# Shaping a minibinder for TusC

The target is sulfurtransferase complex subunit TusC from a candidate division WOR-3 bacterium.

Target sequence: MRQVYHFKDWRMKRVVILSFRPPYGSSINAEAFRAGLGLAFSETIVDLILIGDGVYSALKGQNPQQLQMKPISDVYKNIGDFNINLFIDENSIRERNLQIDELVSAPIITNDDLKEKISKADTVLTF

Starting binder: MEFDVEDVEDLDRALEYARKHPEEGPVILRVKNRISLPEDPEENLKELERMVEILREWLEEQQ

The predicted pose of the binder on its target:
Amino acid sequence: MRQVYHFKDWRMKRVVILSFRPPYGSSINAEAFRAGLGLAFSETIVDLILIGDGVYSALKGQNPQQLQMKPISDVYKNIGDFNINLFIDENSIRERNLQIDELVSAPIITNDDLKEKISKADTVLTF
Amino acid sequence: MEFDVEDVEDLDRALEYARKHPEEGPVILRVKNRISLPEDPEENLKELERMVEILREWLEEQQ
Repeated sequence: MRQVYHFKDWRMKRVVILSFRPPYGSSINAEAFRAGLGLAFSETIVDLILIGDGVYSALKGQNPQQLQMKPISDVYKNIGDFNINLFIDENSIRERNLQIDELVSAPIITNDDLKEKISKADTVLTF
Repeated sequence: MEFDVEDVEDLDRALEYARKHPEEGPVILRVKNRISLPEDPEENLKELERMVEILREWLEEQQ
């Protein structure tokens, strides 16, 4: 059954994808990105949040072969063209002793920001 | 409400439950058993694509 929204309160559906796995050792990290691509084709806001070992996907100088491991996957640098919002979890960066200047330019979010994004999501996927 | 999903059948069950219980809060889908399952990459991709399409249709229903 479809919910009825007030016209002044209408907003796009929001999906949060929590990407916990590193970009190596398995395909699950790439699957999170592919899910984001597929969901971003409609009036859907997709927030892809790198968290836990997933923050390693944000490191500069990634192996070019890793970027082309999937035939249908686009390279990381085109993520903004696909209406996917990229975020990096601050706590996970700190726990892994990573420096912000080692990471691609993307918003770094606190635990409070993370909780807010999850609470506002219509659906959350975790990989 | 939280569901562990490995495949399309799991997702279909989760979303059918969610349709019946819209008051239980956001749907959280934990995609499971996709780590260290390098059996047939093409079949894994097809399953993921089916799951994404099902989820897209469900999200459109919620609008």

The 63-residue binder pairs its second strand with the target strand around Val124 to Thr126. Its second helix lies against the target helix bearing Glu31, Arg34 and Leu39, and its tail reaches target Lys13. All structures and binding outcomes here are computed, not measured.

Substitutions always refer to the binder. Each mutant is built from and compared with the current lead, initially the starting design.

## 1. L29Y/E60D/Q62N

Binder Leu29 pairs with target Val124 and Thr126 and packs against Leu125. Binder Glu60 grazes target Arg2, while Gln62 makes a backbone hydrogen bond to target Lys13. Would ordering this mutant give a better binder?

Prediction: No, a far worse one, with no reliable pose. Tyrosine may crowd the paired strands, though any of the substitutions could be responsible.

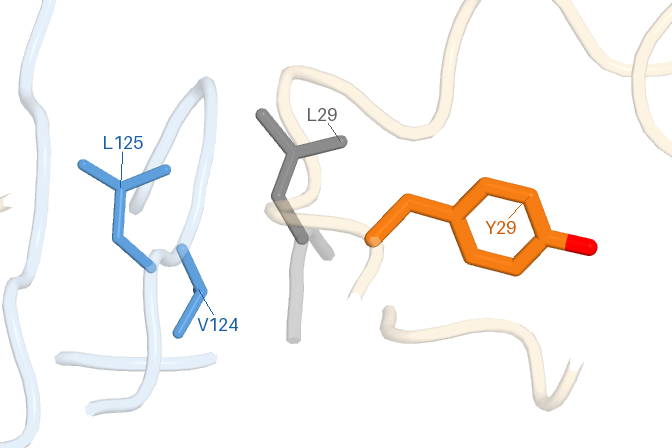
L29Y overlaid on the lead's pose near target Val124 and Leu125, with old side chains gray, new ones orange and target residues blue throughout the close-ups. Throughout, dashed lines are the polar contacts of just the one model drawn; the description keeps to bonds found in a majority of the models.

## 2. I35L/L48I/L55F

Binder loop residue Ile35 touches target Ile28. In the binder helix, Leu48 meets target Glu31 and Arg34, and Leu55 meets target Leu39 and Leu125. Would this mutant bind any differently?

Prediction: Yes, more weakly, and its placement is uncertain. All three positions stay hydrophobic, so shape probably matters.

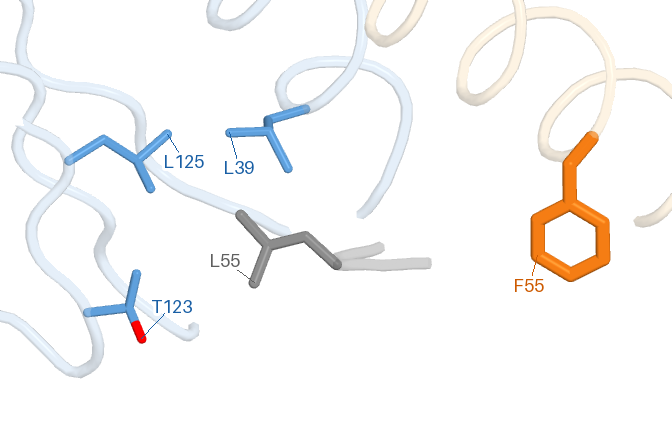
L55F overlaid on the lead's pose near target Leu39, Thr123 and Leu125.

## 3. W58L

Trp58, in the binder helix, only brushes target Thr123. Does leucine here weaken the interaction?

Prediction: Yes, greatly, leaving no dependable pose. So light a contact does not explain the loss; the large ring may support the binder's own fold.

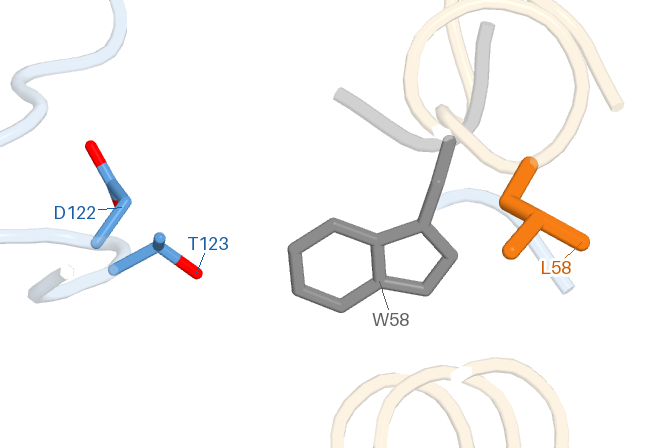
W58L overlaid on the lead's pose near target Asp122 and Thr123.

## 4. R30Q

Binder strand residue Arg30 makes glancing contact with target Thr126. Is glutamine better, worse or a tie?

Prediction: Far worse, with no trustworthy placement. Arginine's charge or reach may matter, but the contacts do not show why.

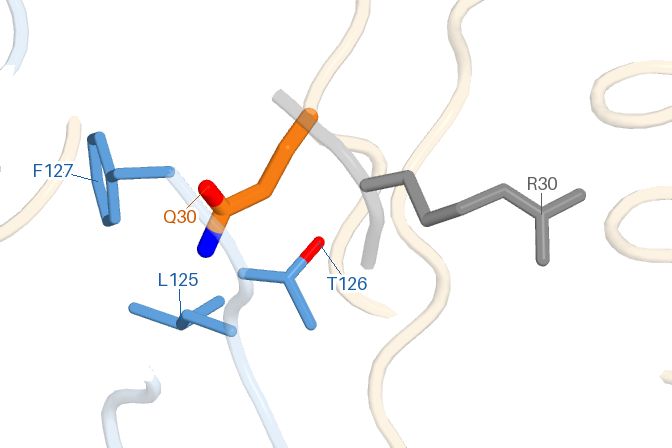
R30Q overlaid on the lead's pose near target Leu125, Thr126 and Phe127.

## 5. V31Q

Binder Val31 pairs with target Thr126 and packs against Phe127. Would glutamine give a better binder?

Prediction: No, a much worse one, without a settled pose. Valine favors strands and suits an aromatic neighbor, advantages a flexible, polar glutamine probably loses.

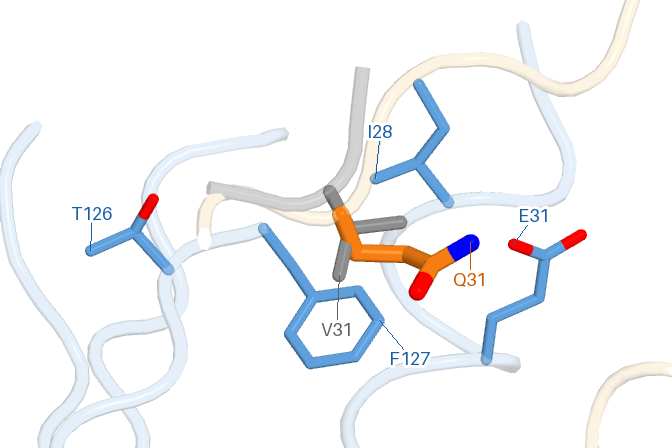
V31Q near target Ile28, Glu31, Thr126 and Phe127.

## 6. L48R/E49V

Binder Leu48 rests against target Glu31 and Arg34; its helix neighbor Glu49 has no lasting target contact. Would this pair change binding?

Prediction: Yes, it becomes far weaker, and the pose is unreliable. The new arginine might lose leucine's fit or repel target Arg34, though its effect is not isolated.

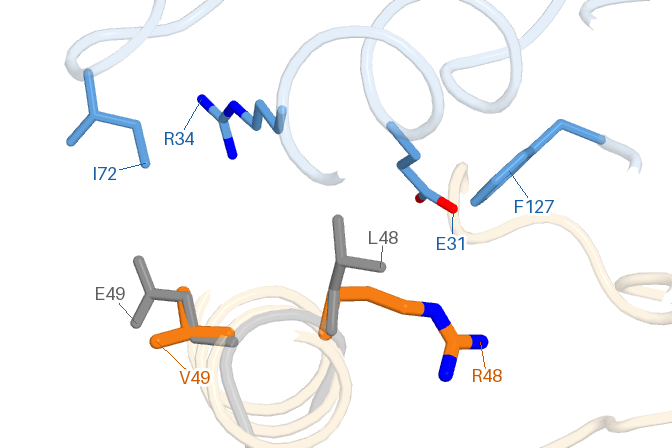
L48R/E49V overlaid on the lead's pose near target Glu31, Arg34 and Phe127.

## 7. L55A/R56K/L59A

Along the binder helix, Leu55 contacts target Leu39 and Leu125, Arg56 hydrogen-bonds to the target's Gly38 backbone, and Leu59 contacts target Val15. Do these substitutions weaken the interaction?

Prediction: Yes, severely, with no clear placement. Two alanines probably leave the hydrophobic patch underfilled; lysine may also contribute.

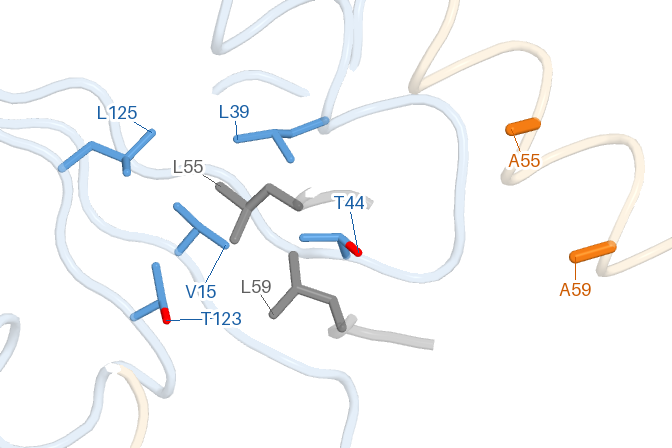
L55A/L59A overlaid on the lead's pose near target Val15, Leu39 and Leu125.

## 8. V27I

Binder strand residue Val27 makes backbone hydrogen bonds with target Thr123 and Val124. Is isoleucine better, worse or a tie?

Prediction: Better, and this becomes the current lead. Ile27 keeps the Val124 pairing and packs against Thr123 instead of bonding to it, while binder Arg56 loses its bond to target Gly38. The extra carbon probably improves packing while preserving strand-friendly branching.

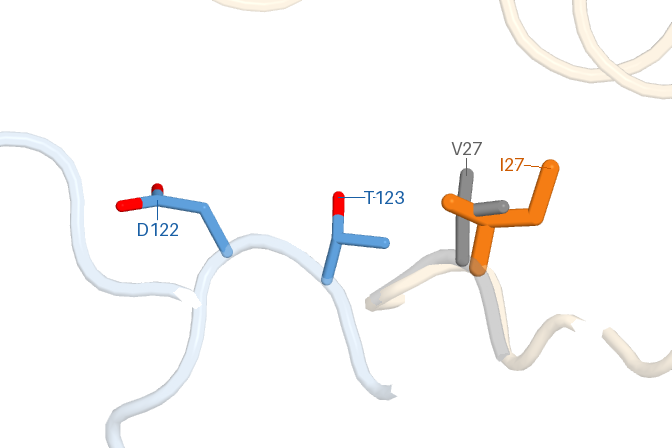
V27I near target Asp122 and Thr123.

## 9. N33P/L55I/Q62V

In the current lead, loop residue Asn33 touches target Ile28, Leu55 contacts target Leu39, Thr123 and Leu125, and Gln62 bonds to target Lys13. Would this mutant make a better binder?

Prediction: Yes, a far better one, so all three substitutions carry forward. Pro33 still touches target Ile28, and Ile55 retains target Leu39 and Leu125. Val62 keeps its backbone bond and adds packing on target Asp122, while binder Gln63 gains a backbone bond to target Arg11. A stiffer loop and snugger tail may both help, but credit cannot be divided.

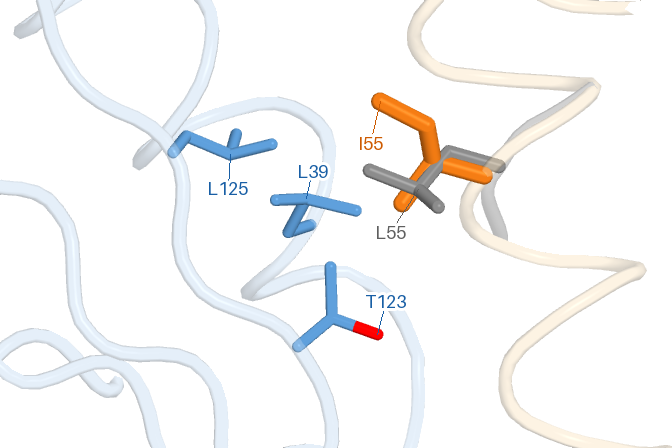
L55I near target Leu39, Thr123 and Leu125.

## 10. P33N/M51F/V62Q

Binder Pro33 contacts target Ile28, helix residue Met51 has no steady target partner, and Val62 engages target Lys13 and Asp122. Would this mutant bind differently?

Prediction: Yes, far more weakly. Asn33 only skims target Ile28, the tail loses its Asp122 and Arg11 contacts, and binder Ile27 gains a backbone bond to target Thr123. This suggests Pro33 or Val62 matters, although Phe51, also without a target partner, could disturb the fold.

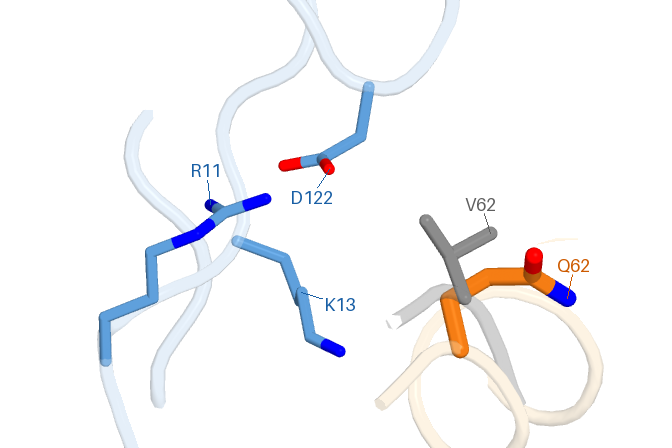
V62Q near target Arg11, Lys13 and Asp122.

## 11. L29G/L59Q

Binder Leu29 pairs with the target strand and packs on Leu125. Binder Leu59 now contacts target Lys13 and Val15, with a backbone bond to Lys13. Do these substitutions weaken the interaction?

Prediction: Yes, sharply, and no convincing pose emerges. Glycine probably loosens the strand and leaves a gap, while glutamine puts a polar group against hydrophobic Val15.

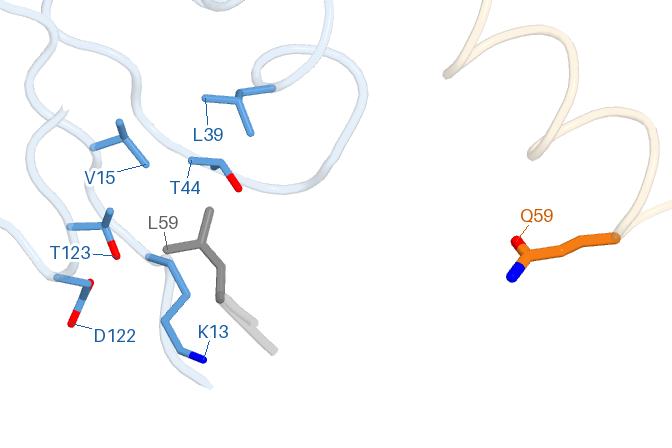
L59Q overlaid on the lead's pose near target Lys13, Val15 and Leu39.

## 12. P22R/P38E

Neither of these binder loop prolines contacts the target consistently. Is this mutant better, worse or a tie?

Prediction: Better, and it becomes the current lead. Neither new residue finds a steady target partner, so the gain may be indirect, through loop shape or surface charge.

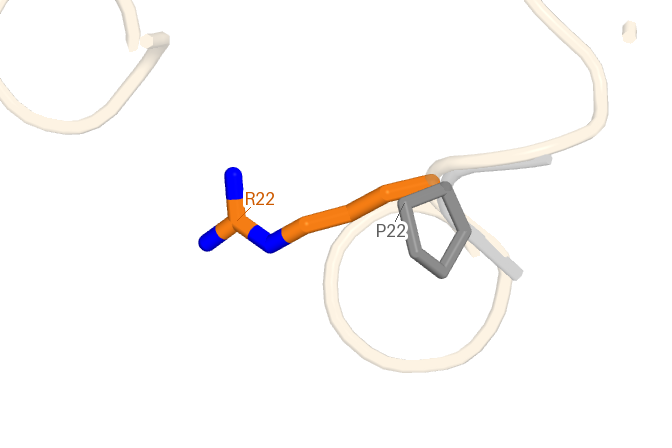
P22R, with no target residue close enough to draw.

## 13. E49V

Binder Glu49 now grazes target Arg34. Would valine give a better binder?

Prediction: No, an equivalent one, so the current lead stays. Val49 has no steady target contact, suggesting that the acid adds little. This points toward L48R as the problem in mutant 6, albeit in a different background.

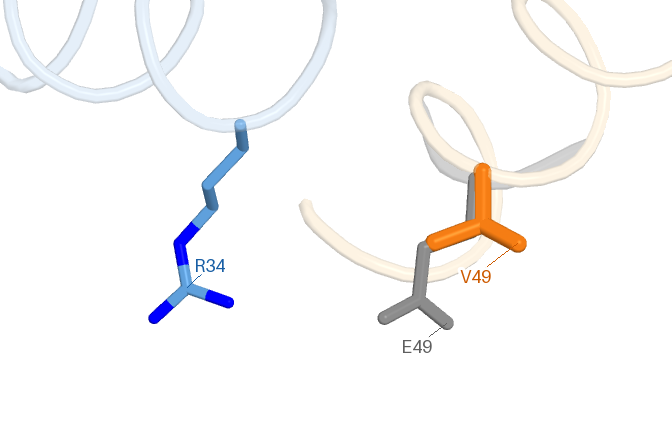
E49V near target Arg34.

## 14. P26Y/L29Y/V52N

Binder loop residue Pro26 brushes target Ala121 and Asp122, and Leu29 packs on target Leu125. Binder helix residue Val52 nestles against target Ala35, Gly38 and Leu39. Would this mutant bind differently?

Prediction: Yes, much more weakly, without a dependable pose. Tyr29 is again a suspect, and polar Asn52 seems ill suited to a nonpolar patch.

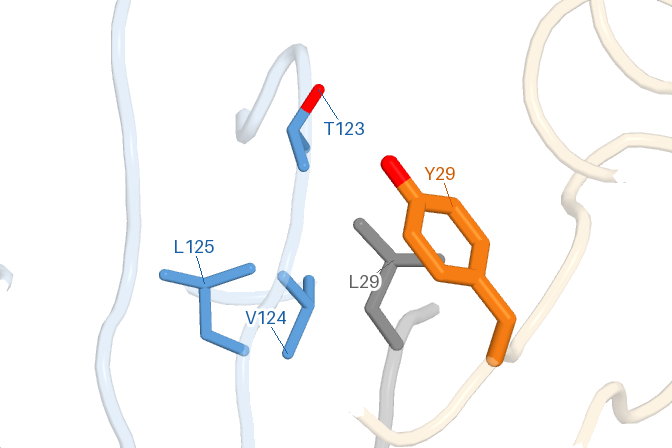
L29Y overlaid on the lead's pose near target Thr123, Val124 and Leu125.

## 15. R56Y/E60D

In the binder helix, Arg56 now lightly touches target Leu39 and Ser42, and Glu60 skims target Lys13. Does this pair weaken the interaction?

Prediction: Yes, greatly. Tyr56 packs on target Ser42, but Asp60 has no steady partner, and the tail loses its contacts with target Asp122 and Arg11. The bulky ring or aspartate's poorer helix preference may shift the tail.

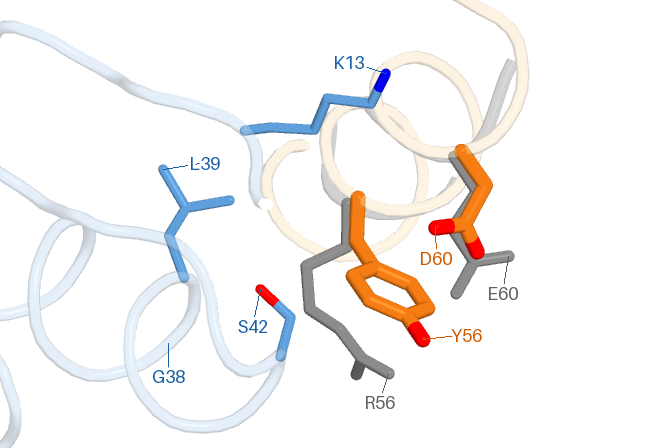
R56Y/E60D near target Lys13, Leu39 and Ser42.

## 16. P26M

Binder Pro26 sits at the fringe of target Ala121 and Asp122. Is methionine better, worse or a tie?

Prediction: A tie, and the current lead stays. Met26 packs against target Ile118, Ala121 and Val124, but lost proline rigidity may offset the added contact.

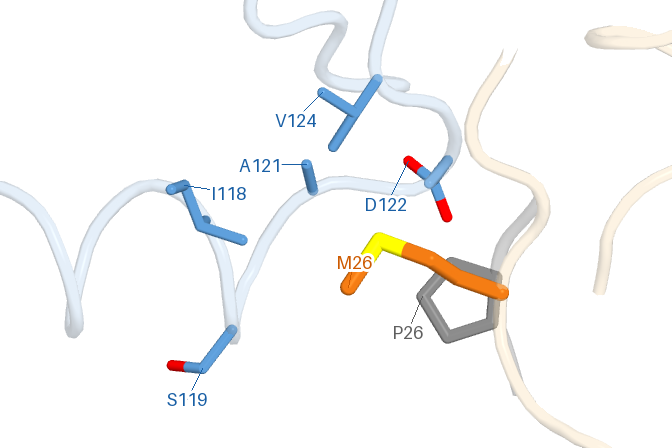
P26M near target Ile118, Ala121 and Val124.

## 17. R30H/V31E/V62R

Binder Arg30 grazes target Thr126, Val31 engages target Thr126 and Phe127, and Val62 engages target Lys13 and Asp122. Would ordering this mutant give a better binder?

Prediction: No, a far worse one, with uncertain placement. Positions 30 and 31 already proved sensitive individually, and the new glutamate may also repel target Glu31.

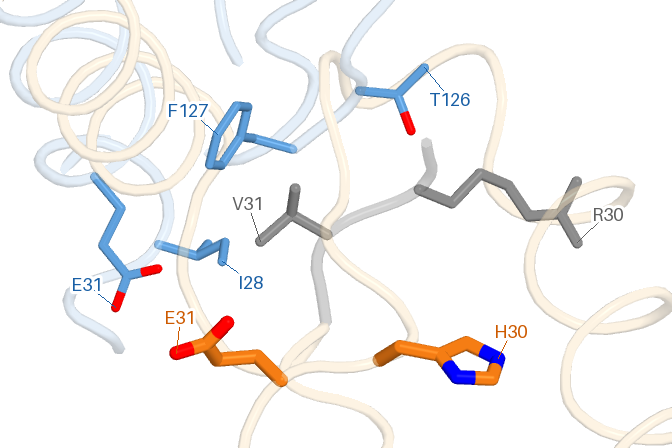
R30H/V31E overlaid on the lead's pose near target Glu31, Thr126 and Phe127.

## What this target wants

The best design is mutant 12, carrying P22R/V27I/N33P/P38E/L55I/Q62V. It is predicted to bind far better than the start, with a confidently modelled interface.

Final binder: MEFDVEDVEDLDRALEYARKHREEGPIILRVKPRISLEEDPEENLKELERMVEIIREWLEEVQ

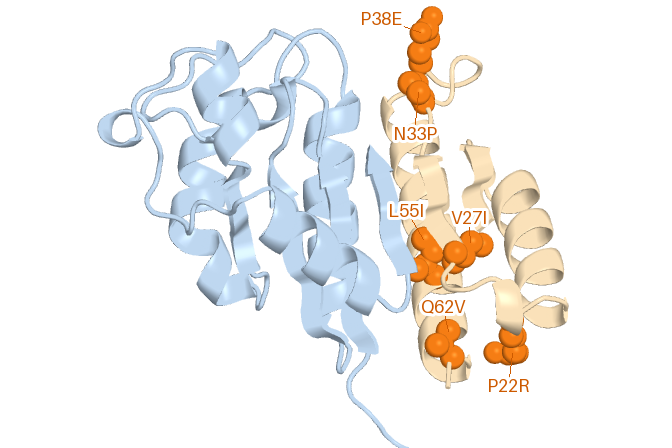
The final complex, with the target pale blue, the binder pale orange and side chains changed from the start as orange spheres.

The predictions favor a binder strand paired with target Val124 and Thr126, presenting aliphatic Ile27, Leu29 and Val31 to target Thr123, Leu125 and Phe127. On the binder helix, they favor medium-sized hydrophobic side chains: Leu48 by target Glu31, Val52 and Ile55 around target Leu39, and Leu59 on target Val15.

They also favor keeping binder Arg30 and Trp58, the latter hydrogen-bonded to target Thr123 in the final model, where binder Arg34 forms a salt bridge with target Glu31. Pro33 with Ile55 and Val62, and Arg22 with Glu38, are supported only as sets. Binder positions 26 and 49 appear more forgiving.

The predictions argue against a polar residue at binder position 31 and, from combined substitutions, against aromatic bulk or very small residues at 29 and 55, polar residues at 48, 52 and 59, and changes that loosen the tail from target Arg11 and Asp122.